# Designing a minibinder for ribosomal protein bS16m

The target is small ribosomal subunit protein bS16m from *Schizosaccharomyces pombe*.

Target sequence: MVVKIRLARHGVRNRPFYHIVVANAWKAPQAKPIETIGTFDPIPKKIDSQDSIPRIKDIQLNVERFKYWISVGAQPSDTVRSLAEKFQLLPKKPVS

Starting binder: DEDRYLVRFILSADASDETVEEVRRIQRRALESGNARILIILEVESAKLRNPELAAEIEELNRQFLERLQQ

Here is the predicted structure of the unmutated complex.
């Protein structure tokens, strides 16, 4: 049995929103996950009313649950792995 | 490559000191790099932290990242 950490689409047409979830790989993408450990809003948000400040994407992540699932062998999807490497929660290279 | 992220790390009330320190090290390293693409804010209530020095450092790092958003 393979456990994955992946993005699950929530939200409505034309307003995507994702949950970061832990789920069995063999279950359908919309099936109930084992756990929801974060959110990702892919729509960049303005921080201020001024347009001079660049828009930014909002991510929330429960670090304790992420590290636990990784430690027991959960496999992050390519997208989740890339994000985790950017945040230094996973090493970029398995060099020993 | 032009994507910027506001990363909110959520810690539970029973987070281990090791986990809090690891996230703080990640925050500090990101701040010191000057990388404007990754902004890391640690969301934890100060009353939940057992160490007031840790709480103060986290609040200062959060403040510095918020300042960078406005530059």
């Amino acid at each position: 049995m393979v456990v994955k950490i992946r993005l699950a689409r929530h939200g409505v047409r034309n307003r995507p929103f994702y949950h970061i979830v832990v789920a069995n790989a063999w279950k359908a993408p919309q099936a109930k996950p084992i756990e929801t450990i974060g959110t990702f809003d892919p729509i960049p948000k303005k921080i201020d009313s001024q347009d001079s400040i660049p828009r930014i994407k909002d991510i929330q992540l429960n670090v304790e649950r992420f590290k636990y699932w990784i430690s027991v062998g959960a496999q992050p999807s390519d997208t989740v792995r890339s994000l985790a490497e950017k945040f230094q929660l996973l090493p970029k290279k398995p060099v020993s | 490559d032009e994507d910027r992220y506001l990363v909110r790390f959520i810690l539970s009330a029973d987070a281990s000191d090791e986990t809090v320190e690891e996230v703080r090290r990640i925050q500090r390293r990101a701040l010191e790099s000057g990388n404007a693409r990754i902004l890391i804010i640690l969301e934890v209530e100060s009353a939940k932290l057992r160490n007031p020095e840790l709480a103060a450092e986290i609040e200062e790092l959060n403040r510095q990242f918020l300042e960078r958003l406005q530059q």

All the structures and binding outcomes here come from computation, and none has been measured.

## The paired strand and its neighbours

What happens when the binder's first strand takes the swaps Y5A and L6W?

The pair is predicted to diminish binding greatly. In the parent sequence, meaning the best design so far, Y5 rests against target F40, K57, I59, L83, K86 and F87, while L6 forms backbone hydrogen bonds with target K57 and I59. The candidate cannot be placed reliably. Alanine may leave the largely hydrophobic patch uncovered, or tryptophan may crowd the paired strands.

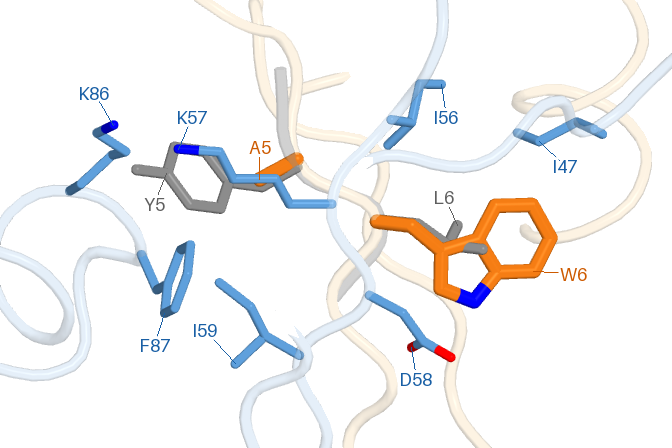
Binder swaps Y5A and L6W, with old side chains gray, new ones orange and target residues, including I56, I59 and F87, blue. Only one of the repeated predictions is pictured each time, with dashes for its possible hydrogen bonds; the text counts only contacts that most of the models share.

How does the binder fare with V7L in that strand and I26A in its first helix?

Predicted binding diminishes. L7 reaches target I59 as well as F87, but A26 only grazes target Q88, which I26 packed against, and binder F9 loses target F87. Leucine may displace its neighbour, or the smaller helix residue may be the cost.

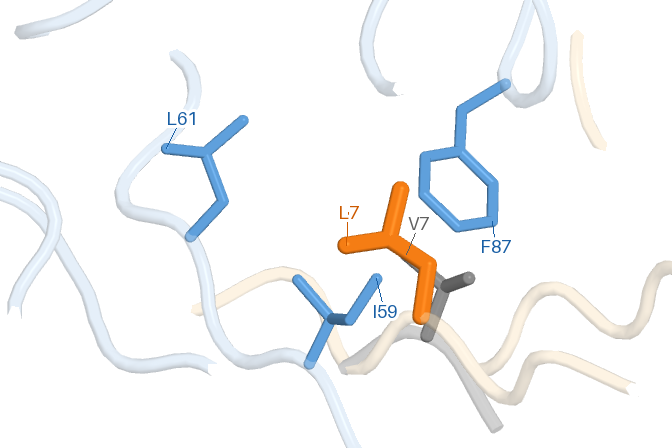
Binder V7L beside target I59, L61 and F87.

What follows from R4A, in the binder's opening loop, together with Y5F?

Binding is predicted to hold steady, and the parent sequence stays. F5 keeps tyrosine's packing partners, suggesting that the hydroxyl is dispensable. A4 gives up packing against target P54 and I56, but keeps the backbone bond to target K57 and adds one to R55.

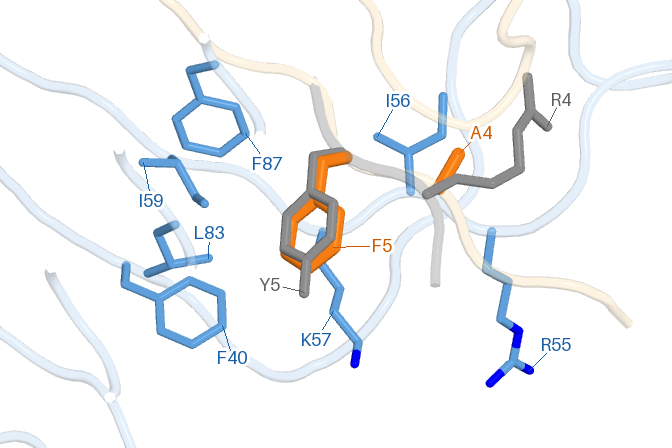
Binder R4A and Y5F near target R55, I56, I59 and F87.

What if Y5D is combined with D14Y, in the loop after the binder's first strand?

This candidate is predicted to diminish binding sharply, and it has no dependable pose. D14Y removes a negative charge near target E64, which looks helpful, but Y5D puts one where target I59, L83 and F87 would surround it. The cost of burying aspartate is a likely explanation.

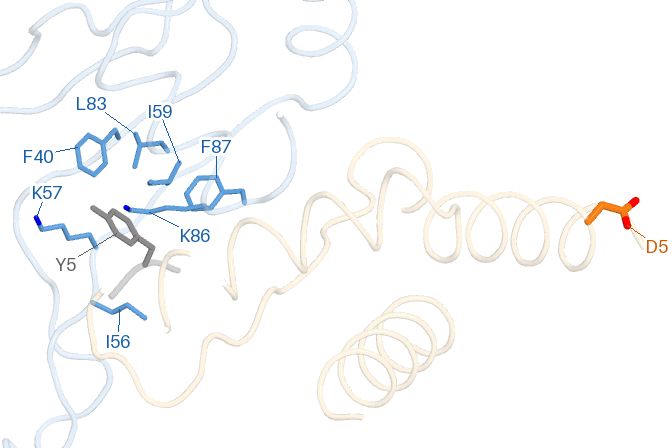
Binder Y5D, overlaid on the parent's pose, with target I59, L83 and F87.

How do F9L in the binder's strand, A15T in its loop, and R29V and L69V in its helices act together?

They leave predicted binding about unchanged and are not kept. L9 retains target V63 but loses F87 and L89, and V29 cannot make arginine's hydrogen bond to target Q88. Meanwhile binder T19 gains packing against target V63 and E64 and a hydrogen bond to the latter, which may offset the losses.

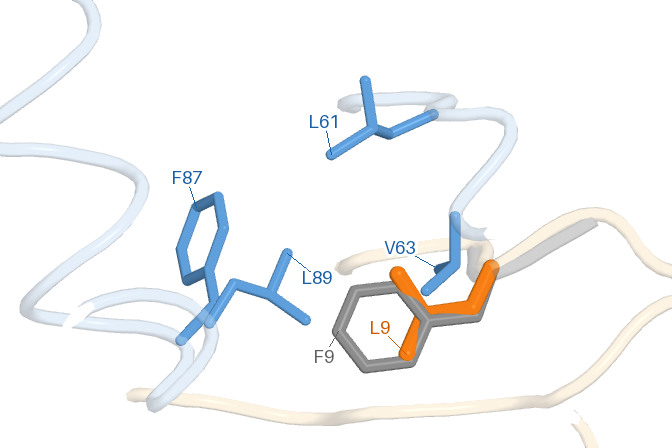
Binder F9L with target L61, V63, F87 and L89.

What comes of placing aromatics in the binder's first strand and second helix through R8Y and L69W?

These swaps are predicted to diminish binding. Y8 preserves the backbone bonds to target I59 and L61 but, being neutral, forfeits the salt bridge to target D58. W69 has no lasting target contact, whereas L69 lay against target I47. Either loss could matter.

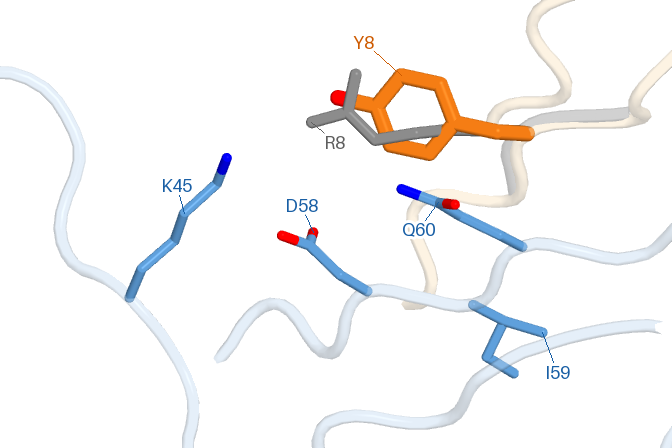
Binder R8Y beside target D58, I59 and Q60.

What is the effect of I10Q, at the end of the binder's first strand, with the loop swap N35D?

The combination is predicted to boost binding and becomes the parent sequence. Q10 keeps isoleucine's contacts with target Q60 and L61 and adds a backbone hydrogen bond to target V63, while binder L11 now meets target E64. Binder position 35 has no persistent target contact before or after, so longer strand pairing is the more plausible cause, though neither swap is tested alone.

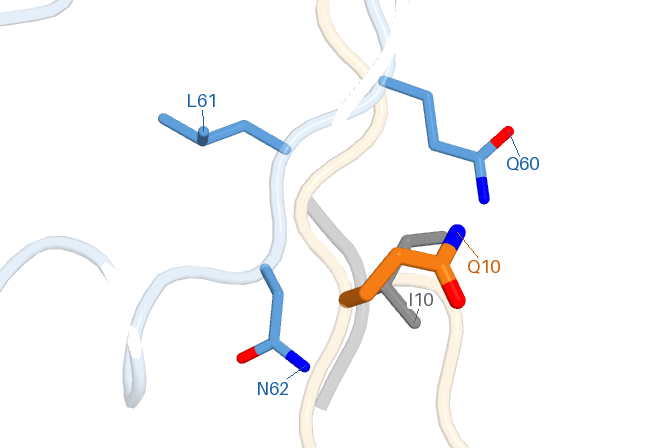
Binder I10Q with target Q60, L61 and N62.

## The flanks and the hydrophobic patch

How does binding respond to A30I in the binder's first helix and L39F in its second strand?

A boost is predicted, and both swaps join the parent sequence. F39 leans on target I56 as leucine did, I30 only brushes target Q88 as alanine did, and binder L69 loses target I56. Larger hydrophobic side chains might firm up the binder's fold, but the contacts do not explain the gain.

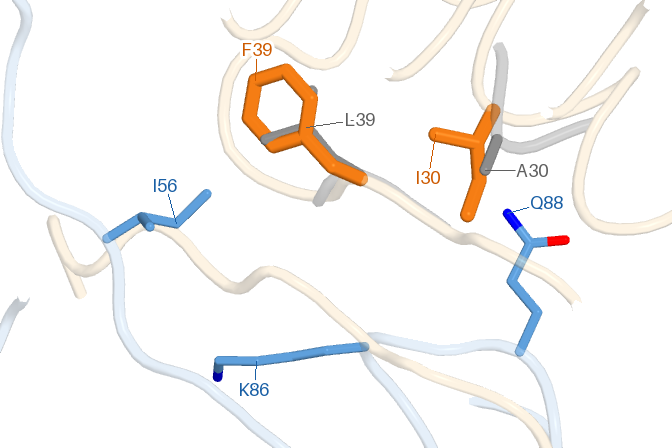
Binder L39F and A30I near target I56, K86 and Q88.

What do Y5L and R8L do in the binder's first strand?

They are predicted to diminish binding severely. The binder shifts: L8 makes its backbone bond with target K57 instead of I59 and L61, and lies against target K86 and F87, former partners of binder Y5. L5 is left with only glancing contacts. Replacing the salt bridge to target D58 with another hydrophobic residue may let the strand slip out of register.

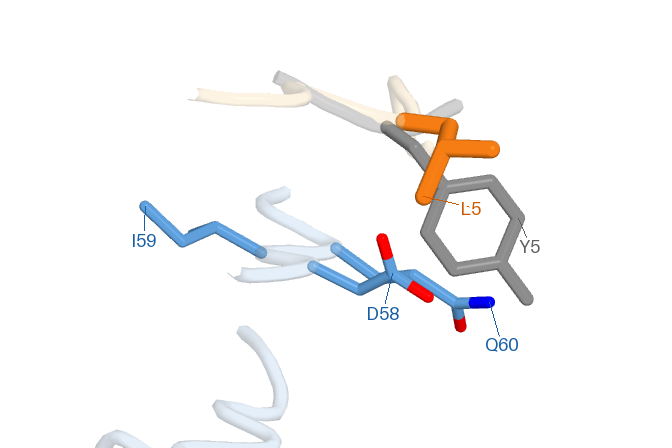
Binder Y5L, with the two binders overlaid, near target D58, I59 and Q60.

What results from L6I and F9W in the binder's strand, plus E22W and I30N in its first helix?

Modelled binding diminishes. There are new contacts: I6 reaches target D58, W22 reaches target V63 and L89, and N30 bonds to the backbone of target F87. However, W9 loses phenylalanine's contact with target F87, and binder E22's salt bridge to target K67 disappears. The added packing seems not to repay those losses.

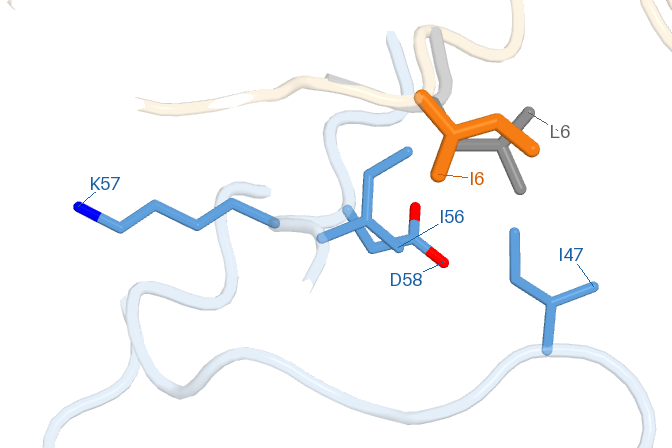
Binder L6I beside target I56, K57 and D58.

Where do the strand swaps V7A and Q10H lead when joined by L69G and Q70V in the binder's second helix?

This set is predicted to diminish binding. A7 still touches target F87, and V70 meets target S52. H10 keeps the backbone pairing but lacks the hydrogen bond that Q10 makes to target Q60 in the parent sequence. G69 gives up target I47, and glycine may also loosen the helix.

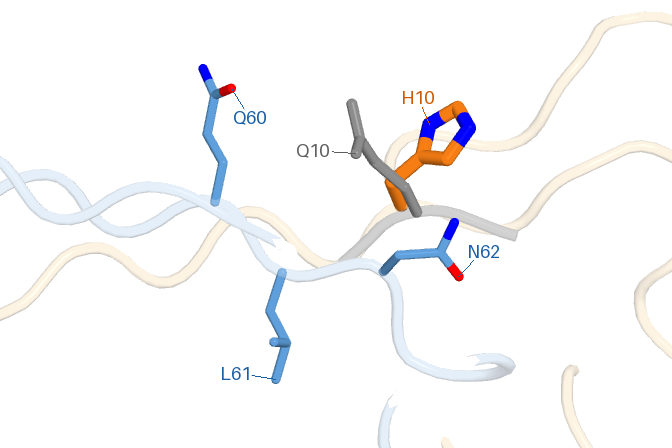
Binder Q10H with target Q60, L61 and N62.

How does a candidate with Y5I in the strand, D14G and A15K in the following loop, and L69I in the second helix compare?

It is predicted to boost binding, and all these swaps pass into the parent sequence. I5 covers less than tyrosine, touching only target I59 and F87, but binder V7 gains target I59 and binder F9 gains target L61. I69 adds target I56 to I47. Near target E64, G14 removes a like charge and K15 brings an opposite one, though with little contact. Relief of repulsion and isoleucine's preference for strands may both contribute.

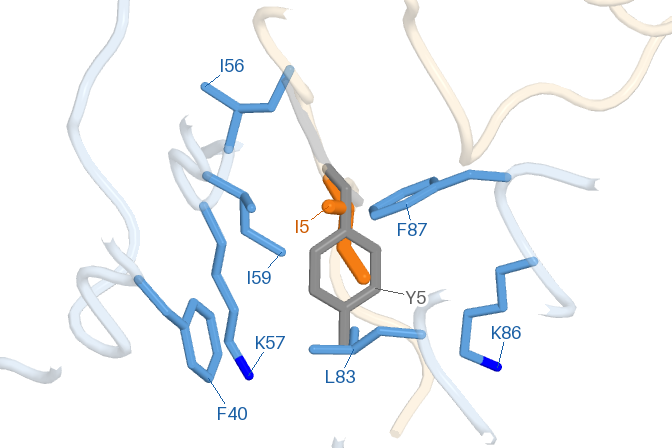
Binder Y5I among target F40, I59, L83 and F87.

What happens on adding a carbon each to the binder's opening loop and first strand, with D3E and V7I?

Binding is predicted to diminish. E3 maintains the salt bridge to target K57. I7 adds target L61 to valine's partners, but binder F9 loses target F87, as it did in the V7L candidate. Crowding within the patch is one possible reading.

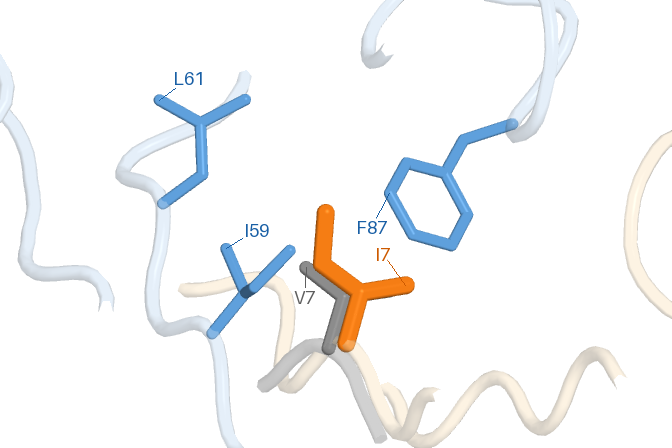
Binder V7I against target I59, L61 and F87.

## The helices and the rim

What do R24A, in the binder's first helix, and the loop swap E43D do?

Together they diminish predicted binding. Neither position holds a stable contact with the target in either design, although binder Q10 loses its hydrogen bond to target Q60. The effect may be indirect, through the binder's fold or charge, and the contacts leave it unclear.

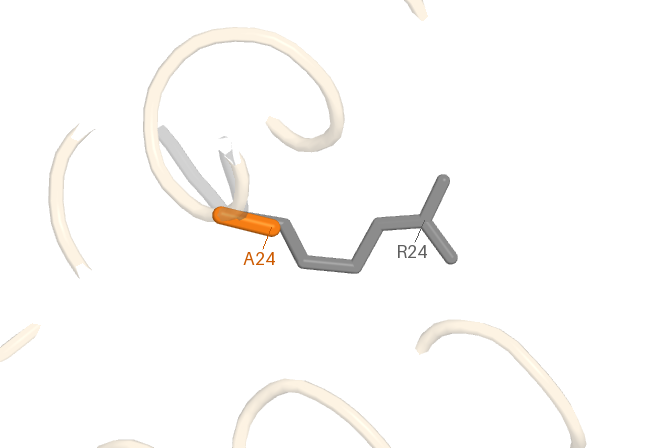
Close-up of binder R24A.

What if the strand swap V7I is paired with V23M in the binder's first helix?

The prediction is diminished binding. I7 has the same partners as valine, while M23 settles against target V63 and L89, where V23 only skimmed the former. Elsewhere, hydrogen bonds vanish from binder R4 to the backbone of target P54 and R55, and from binder Q10 to target Q60. The extra bulk may disturb these polar contacts.

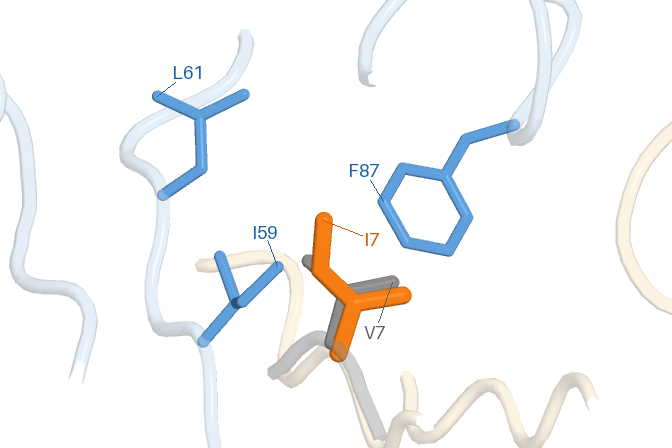
Binder V7I near target I59, L61 and F87.

How do E22D and Q70E, one in each binder helix, affect the complex?

Predicted binding stays about level, so the parent sequence is retained. The shorter D22 loses packing against target K67 but preserves the salt bridge, suggesting that charge matters more than length here. E70, like glutamine, hardly reaches target I47 and I53.

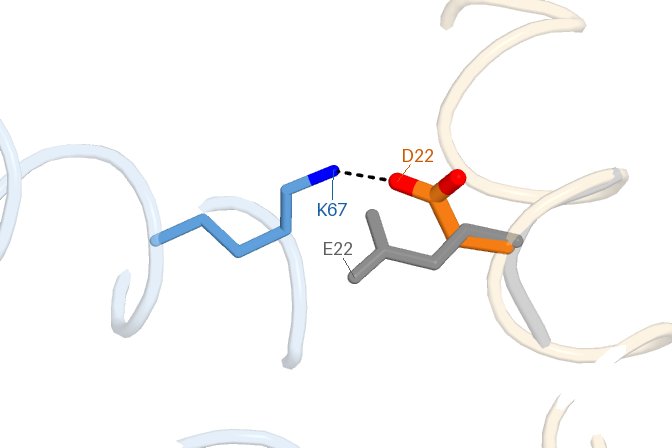
Binder E22D beside target K67.

What comes of R4L and L6N around the start of the binder's strand, with I26L and I30Q in its first helix?

These swaps are predicted to diminish binding greatly, and no trustworthy pose emerges. In the parent sequence, R4 bonds to the backbone of target P54 and R55, L6 covers target I56, and I26 meets target Q88. Leucine's side chain cannot donate hydrogen bonds, and asparagine is a poor strand former, so the pairing may fray, though no single swap can be blamed.

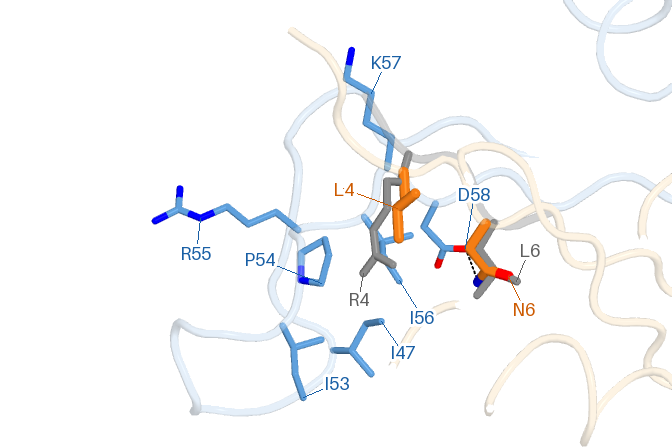
Binder R4L and L6N with target P54, R55, I56 and K57.

## The whole interface

The best design carries Y5I, I10Q, D14G, A15K, A30I, N35D, L39F and L69I, which together are predicted to boost binding greatly over the start. Its interface is modelled with confidence.

Final binder: DEDRILVRFQLSAGKSDETVEEVRRIQRRILESGDARIFIILEVESAKLRNPELAAEIEELNRQFLERIQQ

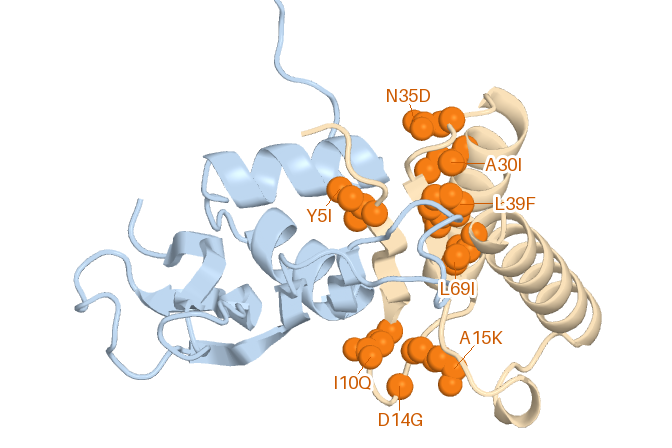
The final complex, with the target pale blue, the binder pale orange and side chains that differ from the start as orange spheres.

The predictions favor a binder whose residues 4 to 10 pair, backbone to backbone, with the target from K57 to V63. Hydrophobic side chains at binder positions 5, 7 and 9 cover target I59, L61, V63, F87 and L89. Position 5 accepts isoleucine or an aromatic ring, while every candidate replacing V7 fares worse, always alongside other swaps. Binder L6, F39 and I69 supply nonpolar cover for target I56.

Around this core, the favored design has arginine at binder position 4 for the target's loop backbone, arginine at 8 for target D58, glutamine at 10 for target Q60, and acidic residues at 3 and 22 for target K57 and K67. The predictions argue against alanine or aspartate at binder position 5, negative charge beside target E64, and trading salt bridges or hydrogen bonds for bulk.